# Substitutions in a minibinder against a NIPSNAP domain-containing protein

The target is a NIPSNAP domain-containing protein from Alphaproteobacteria.

Target sequence: MIYEVKGRLVAERAREFLDKLSDGSIEAQQPDGREIVASMWRARIGYDGIARWTETCFCPTPLAHERETVLEHFFSELETVEADQHRTYSGAPLMEHLAFLNVDTRTVA

Starting binder sequence: NNKLSKSELKKKFKKLVREFIKLLRKKKNSGGGSPEIEEELRKIMKELRELESEMGNEFSKFVKFLEEKMKKALA

All complex structures and their implications for binding are computed, not measured.

## K14Y+F59Y+F65Y

K14Y+F59Y+F65Y is predicted to make the binder engage the target far worse. In the starting design, the first incumbent, K14 forms a salt bridge with target D104, F59 lies against target N102 and V103, and F65 meets target S22, V37, W41 and M95. The mutant has no reliable pose, possibly because it loses a charge pair and buries new hydroxyls.

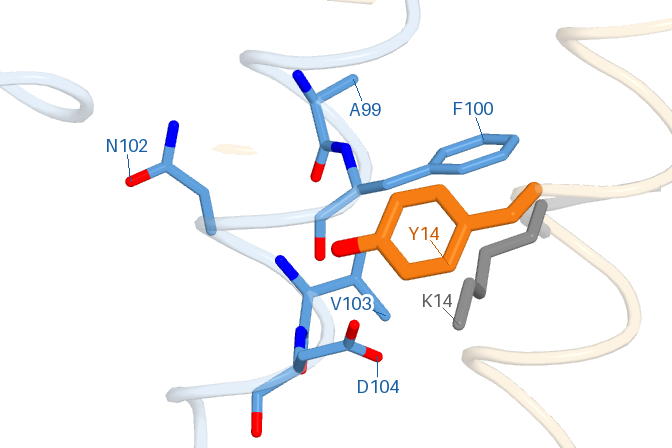
K14Y laid onto the earlier pose, with the old side chain gray, the new one orange and target residues, including F100, V103 and D104, blue. Only one of the repeated predictions is pictured each time, with dashes for its possible hydrogen bonds; the description keeps to bonds found in a majority of the models.

## L9I+R18S+L66Y

Against the incumbent, L9I+R18S+L66Y is modelled as much weaker. Binder L9 originally touches target V108, R18 pairs with target E96, and L66 rests on target W41. Serine removes a charge and tyrosine may crowd W41, but the mutant's placement is too uncertain to tell.

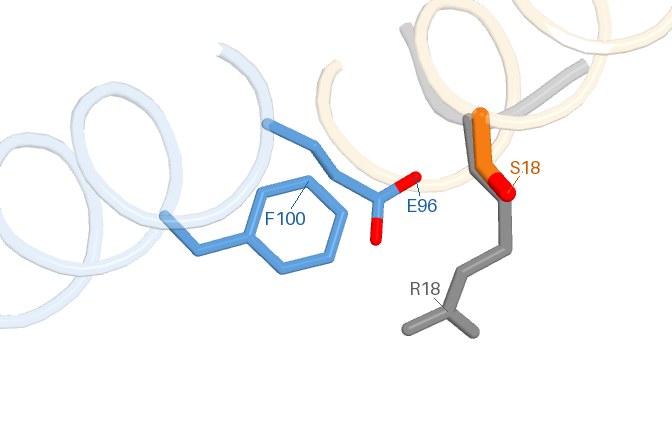
R18S overlaid on the earlier pose, near target E96 and F100.

## R18H+E58Y

Predicted target engagement is sharply reduced by R18H+E58Y. The incumbent's R18 and E58 form salt bridges with target E96 and R106, respectively. Largely neutral rings would probably sustain neither pair, although no dependable complex shows their contacts.

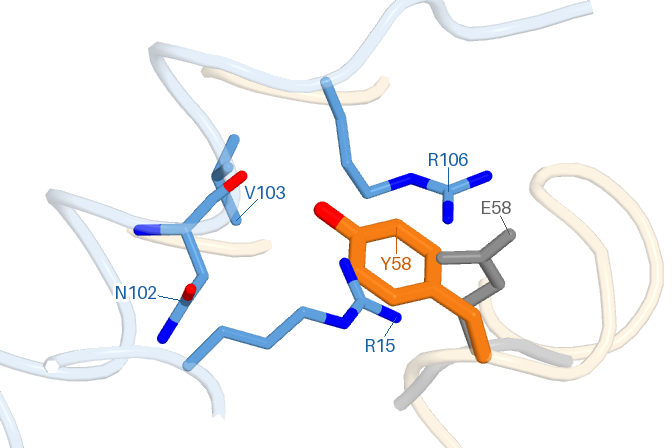
E58Y overlaid on the earlier pose, near target R15 and R106.

## E58R+K61R

Computed affinity decreases steeply following E58R+K61R. Binder K61 pairs with target D23, and arginine preserves its charge. E58R, however, puts a positive charge where glutamate attracted target R106. Repulsion is plausible, but the mutant's binding mode is unresolved.

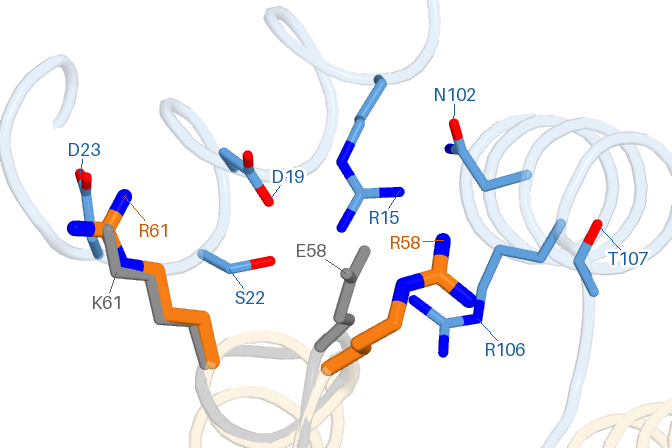
E58R+K61R overlaid on the earlier pose, near target D23 and R106.

## V17I+R18S

For V17I+R18S, expected affinity falls far below the incumbent's. Both original residues lean on target F100. Isoleucine adds bulk there, while serine gives up arginine's reach and its attraction to target E96. Without a trustworthy pose, neither can be singled out.

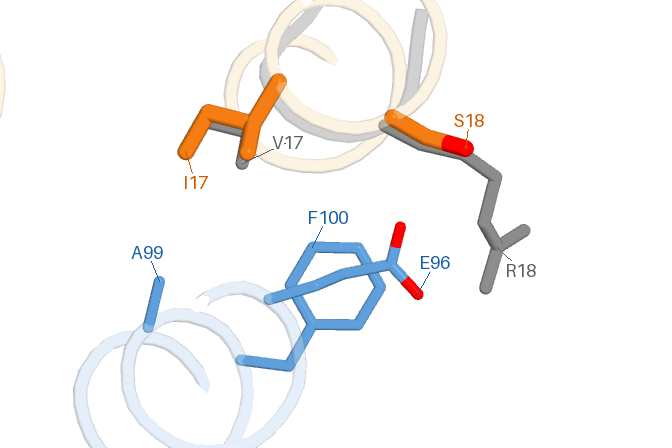
V17I+R18S overlaid on the earlier pose, near target E96 and F100.

## K3R+K10M+K69E

Under K3R+K10M+K69E, the interface is predicted to become much weaker. Binder K3 has no lasting contact, K10 hydrogen-bonds to the backbone of target R106, and K69 lies on target W41. Methionine cannot donate that bond, and glutamate may suit an aromatic face less than lysine does. The mutant cannot be placed reliably, and the starting design remains the incumbent.

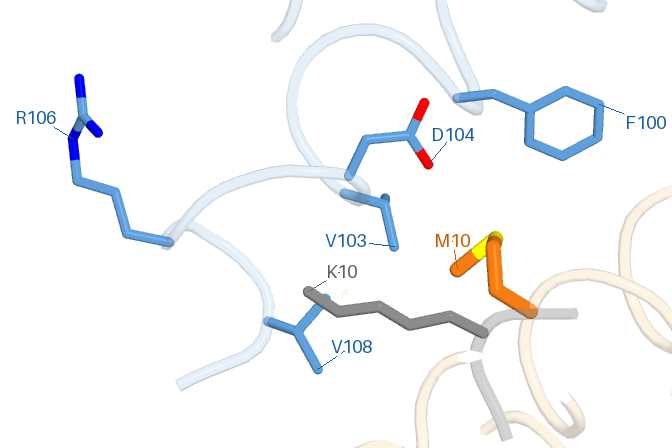
K10M with target V103, R106 and V108.

## I21F+G56R+F65M

I21F+G56R+F65M makes the design bind better in the prediction. Binder F21 retains isoleucine's contacts with target W41, P93 and E96 and adds M95. R56 reaches from a binder loop to target V108 and A109, where glycine had no stable partner. Binder M65 keeps target W41 and M95 but releases S22 and V37.

Elsewhere, binder V17 gains target E96, and the E58 backbone hydrogen-bonds to target R106. Binder L24 withdraws from target W41, and R18 loses its contact and salt bridge with target E96. Fuller packing around F21 and the new loop contacts may outweigh these losses, though individual contributions are unknown. All three substitutions carry forward.

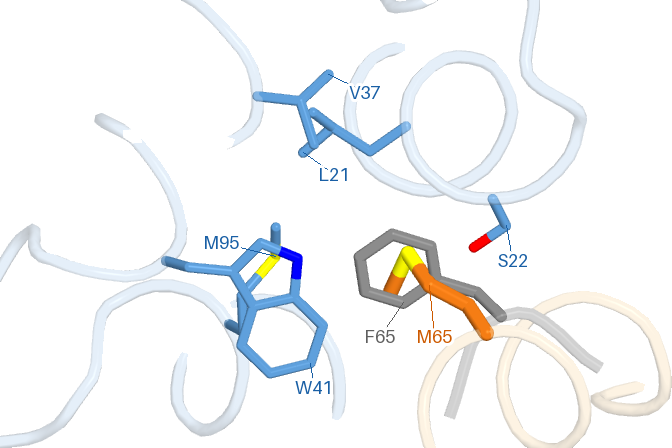
F65M with target S22, V37, W41 and M95.

## K14R+F21Y+F62Q

Compared with the new incumbent, K14R+F21Y+F62Q is computed to be far weaker. Arginine keeps the charge facing target D104, but the other substitutions bring polar groups to largely nonpolar sites: F21 sits by target W41 and M95, and F62 by target L18 and A99. Burying those groups may be costly, though no credible pose confirms it.

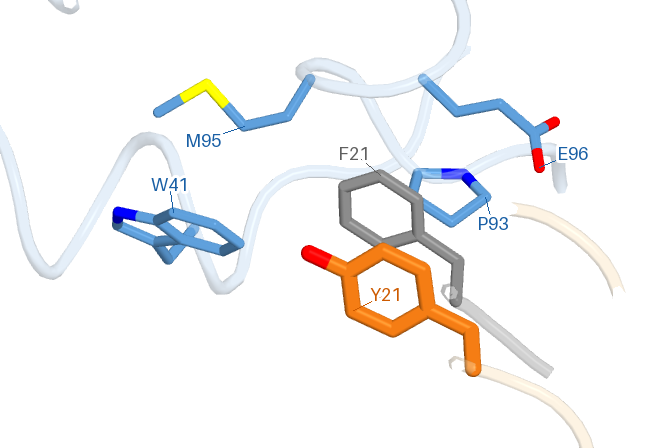
F21Y overlaid on the earlier pose, near target W41, P93 and M95.

## K6L+F21R+R56I

Modelled engagement is greatly reduced with K6L+F21R+R56I. The incumbent's K6 and R56 both touch target A109, which shorter side chains might miss. F21R also introduces a charge where a ring nestled against target W41, P93 and M95. The mutant's own contacts are uncertain.

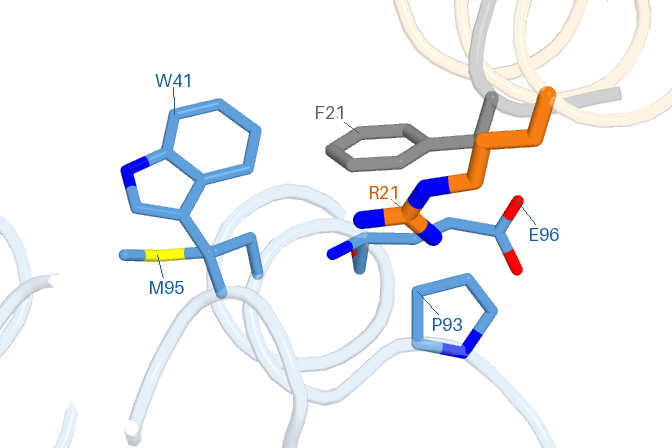
F21R overlaid on the earlier pose, near target W41, M95 and E96.

## M55V+K61M+F62Y

Following M55V+K61M+F62Y, predicted affinity decreases markedly. Valine shortens the side chain touching target V108, methionine removes the charge beside target S22 and D23, and tyrosine adds a hydroxyl near target L18 and A99. Any could contribute, and no well-defined complex distinguishes them.

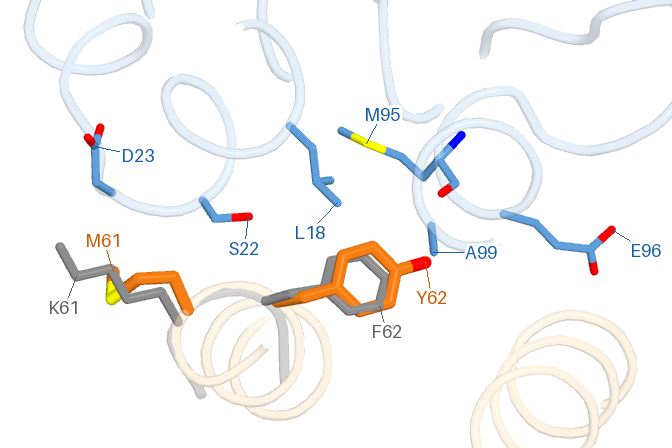
K61M+F62Y overlaid on the earlier pose, near target L18, D23 and A99.

## R18S+E58V+L66F

For R18S+E58V+L66F, computed affinity falls substantially. Binder S18 only grazes target E96 and F100, whereas R18 rested on F100. V58 touches target R106 without the former backbone hydrogen bond, and F66 keeps leucine's contact with target W41. Binder F62 trades target A99 for S22 and N102, suggesting a less favorable seating of the third helix.

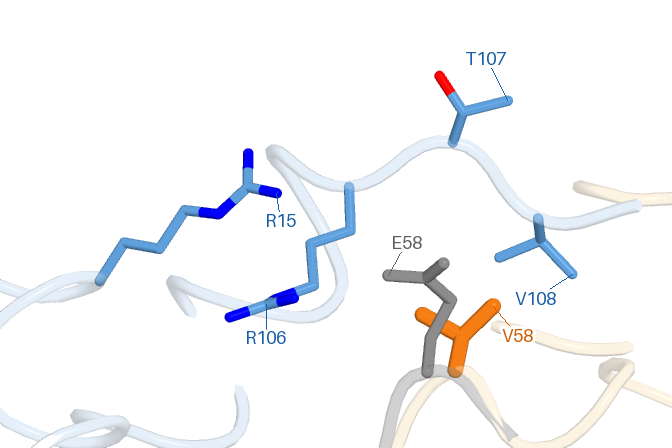
E58V with target R15, R106 and V108.

## R18S+K61G+F62L

With R18S+K61G+F62L, the modelled interface becomes far weaker. Binder S18 exchanges packing on target F100 for a hydrogen bond to E96. G61 loses target D23 and scarcely reaches S22, while L62 keeps target A99 but not L18. Binder M65 picks up target L18, yet V17 and L66 lose target E96 and W41, respectively. The smaller side chains probably leave the interface underfilled, and glycine may loosen the helix.

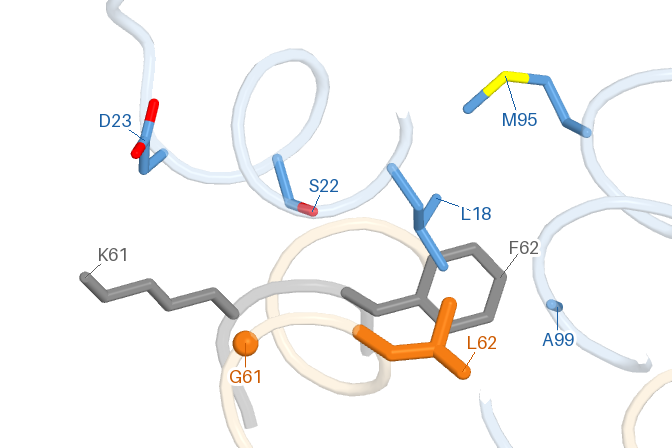
K61G+F62L with target L18, S22, D23 and A99.

## K10P+L24R

K10P+L24R is expected to make binding much worse. Binder K10 lies along target V103 and V108, whereas L24 only brushes target W41. Proline lacks a backbone amide hydrogen and could distort the first helix, but the mutant yields no convincing pose to test this.

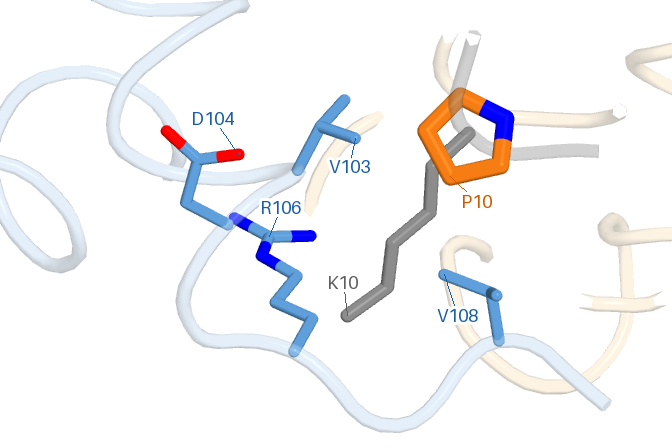
K10P overlaid on the earlier pose, near target V103 and V108.

## K6E+R25E

Against the incumbent, K6E+R25E is predicted to bind more strongly. Binder R25 sat close to the like-charged target R44, and E25 forms a salt bridge with it instead. Where binder K6 simply touched target A109, E6 contacts both V108 and A109 and hydrogen-bonds to their backbone. Either charge reversal could account for the gain, and both carry forward.

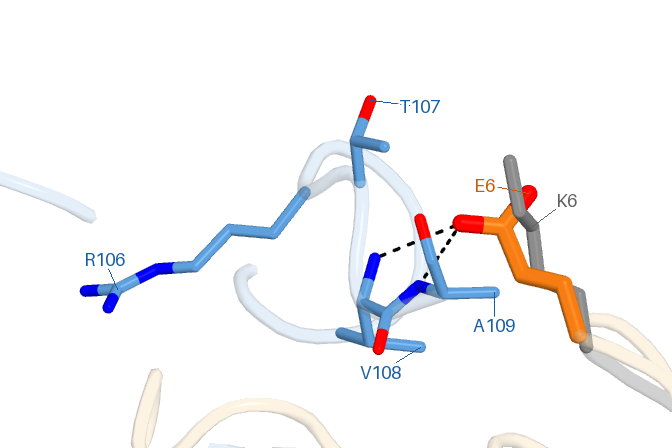
K6E with target V108 and A109.

## K14A+M65H

Relative to the updated incumbent, K14A+M65H strongly reduces computed engagement. Alanine cannot reproduce K14's salt bridge to target D104 or its long contact surface along F100 and V103. Histidine is more polar and rigid than M65 and may fit target W41 and M95 poorly. The mutant's orientation remains uncertain.

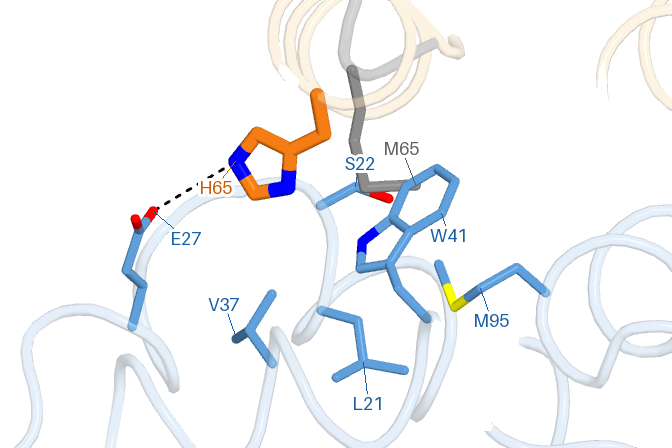
M65H with target V37, W41 and M95.

## E6L+L9S+L24F

Modelled affinity decreases sharply following E6L+L9S+L24F. Binder L6 still touches target V108 but loses A109 and the backbone hydrogen bonds. S9 and F24 give up marginal contacts with target V108 and W41, respectively, and binder K10 also leaves V108. A looser hold on the target's C-terminal tail is the likely cost, and the incumbent stands.

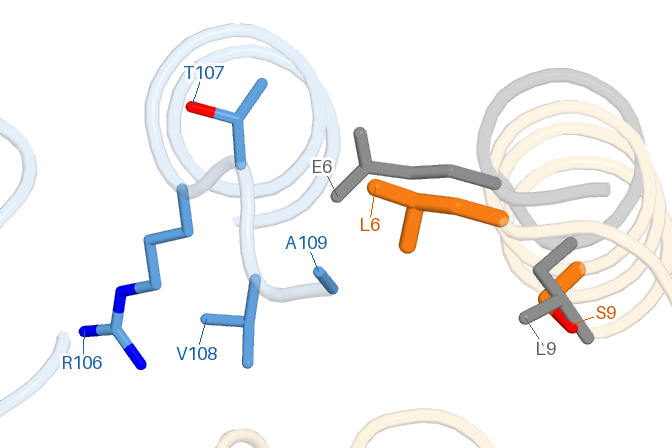
E6L+L9S with target V108 and A109.

## K6E+I21F+R25E+G56R+M65 design

The best design combines I21F+G56R+F65M with K6E+R25E. It has a confidently modelled interface and is predicted to bind far better than the start.

Final sequence: NNKLSESELKKKFKKLVREFFKLLEKKKNSGGGSPEIEEELRKIMKELRELESEMRNEFSKFVKMLEEKMKKALA

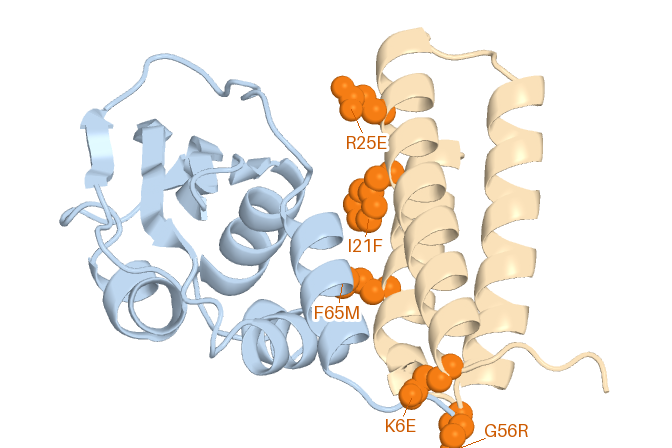
The final complex, with the target pale blue, the binder pale orange and side chains that differ from the start as orange spheres.

The predictions favor a nonpolar core: binder F21 and M65 against target W41 and M95, with L66 and the long chain of K69 also on W41. Binder F62 covers target L18 and A99, F13 and F59 meet target V103, and V17 and R18 flank target F100.

At the edges, they favor complementary charges, with binder E25 facing target R44 and K14 facing target D104. The target's tail, R106 to A109, suits partners that both pack and hydrogen-bond, here binder E6, K10, R56 and E58.

The predictions argue against polar groups at binder positions 21, 62 and 65, positive charge facing target R44, shorter side chains at 14, 18 and 61, and proline or glycine within the contacting helices. Because every mutant combines substitutions, these preferences for single positions remain inferences.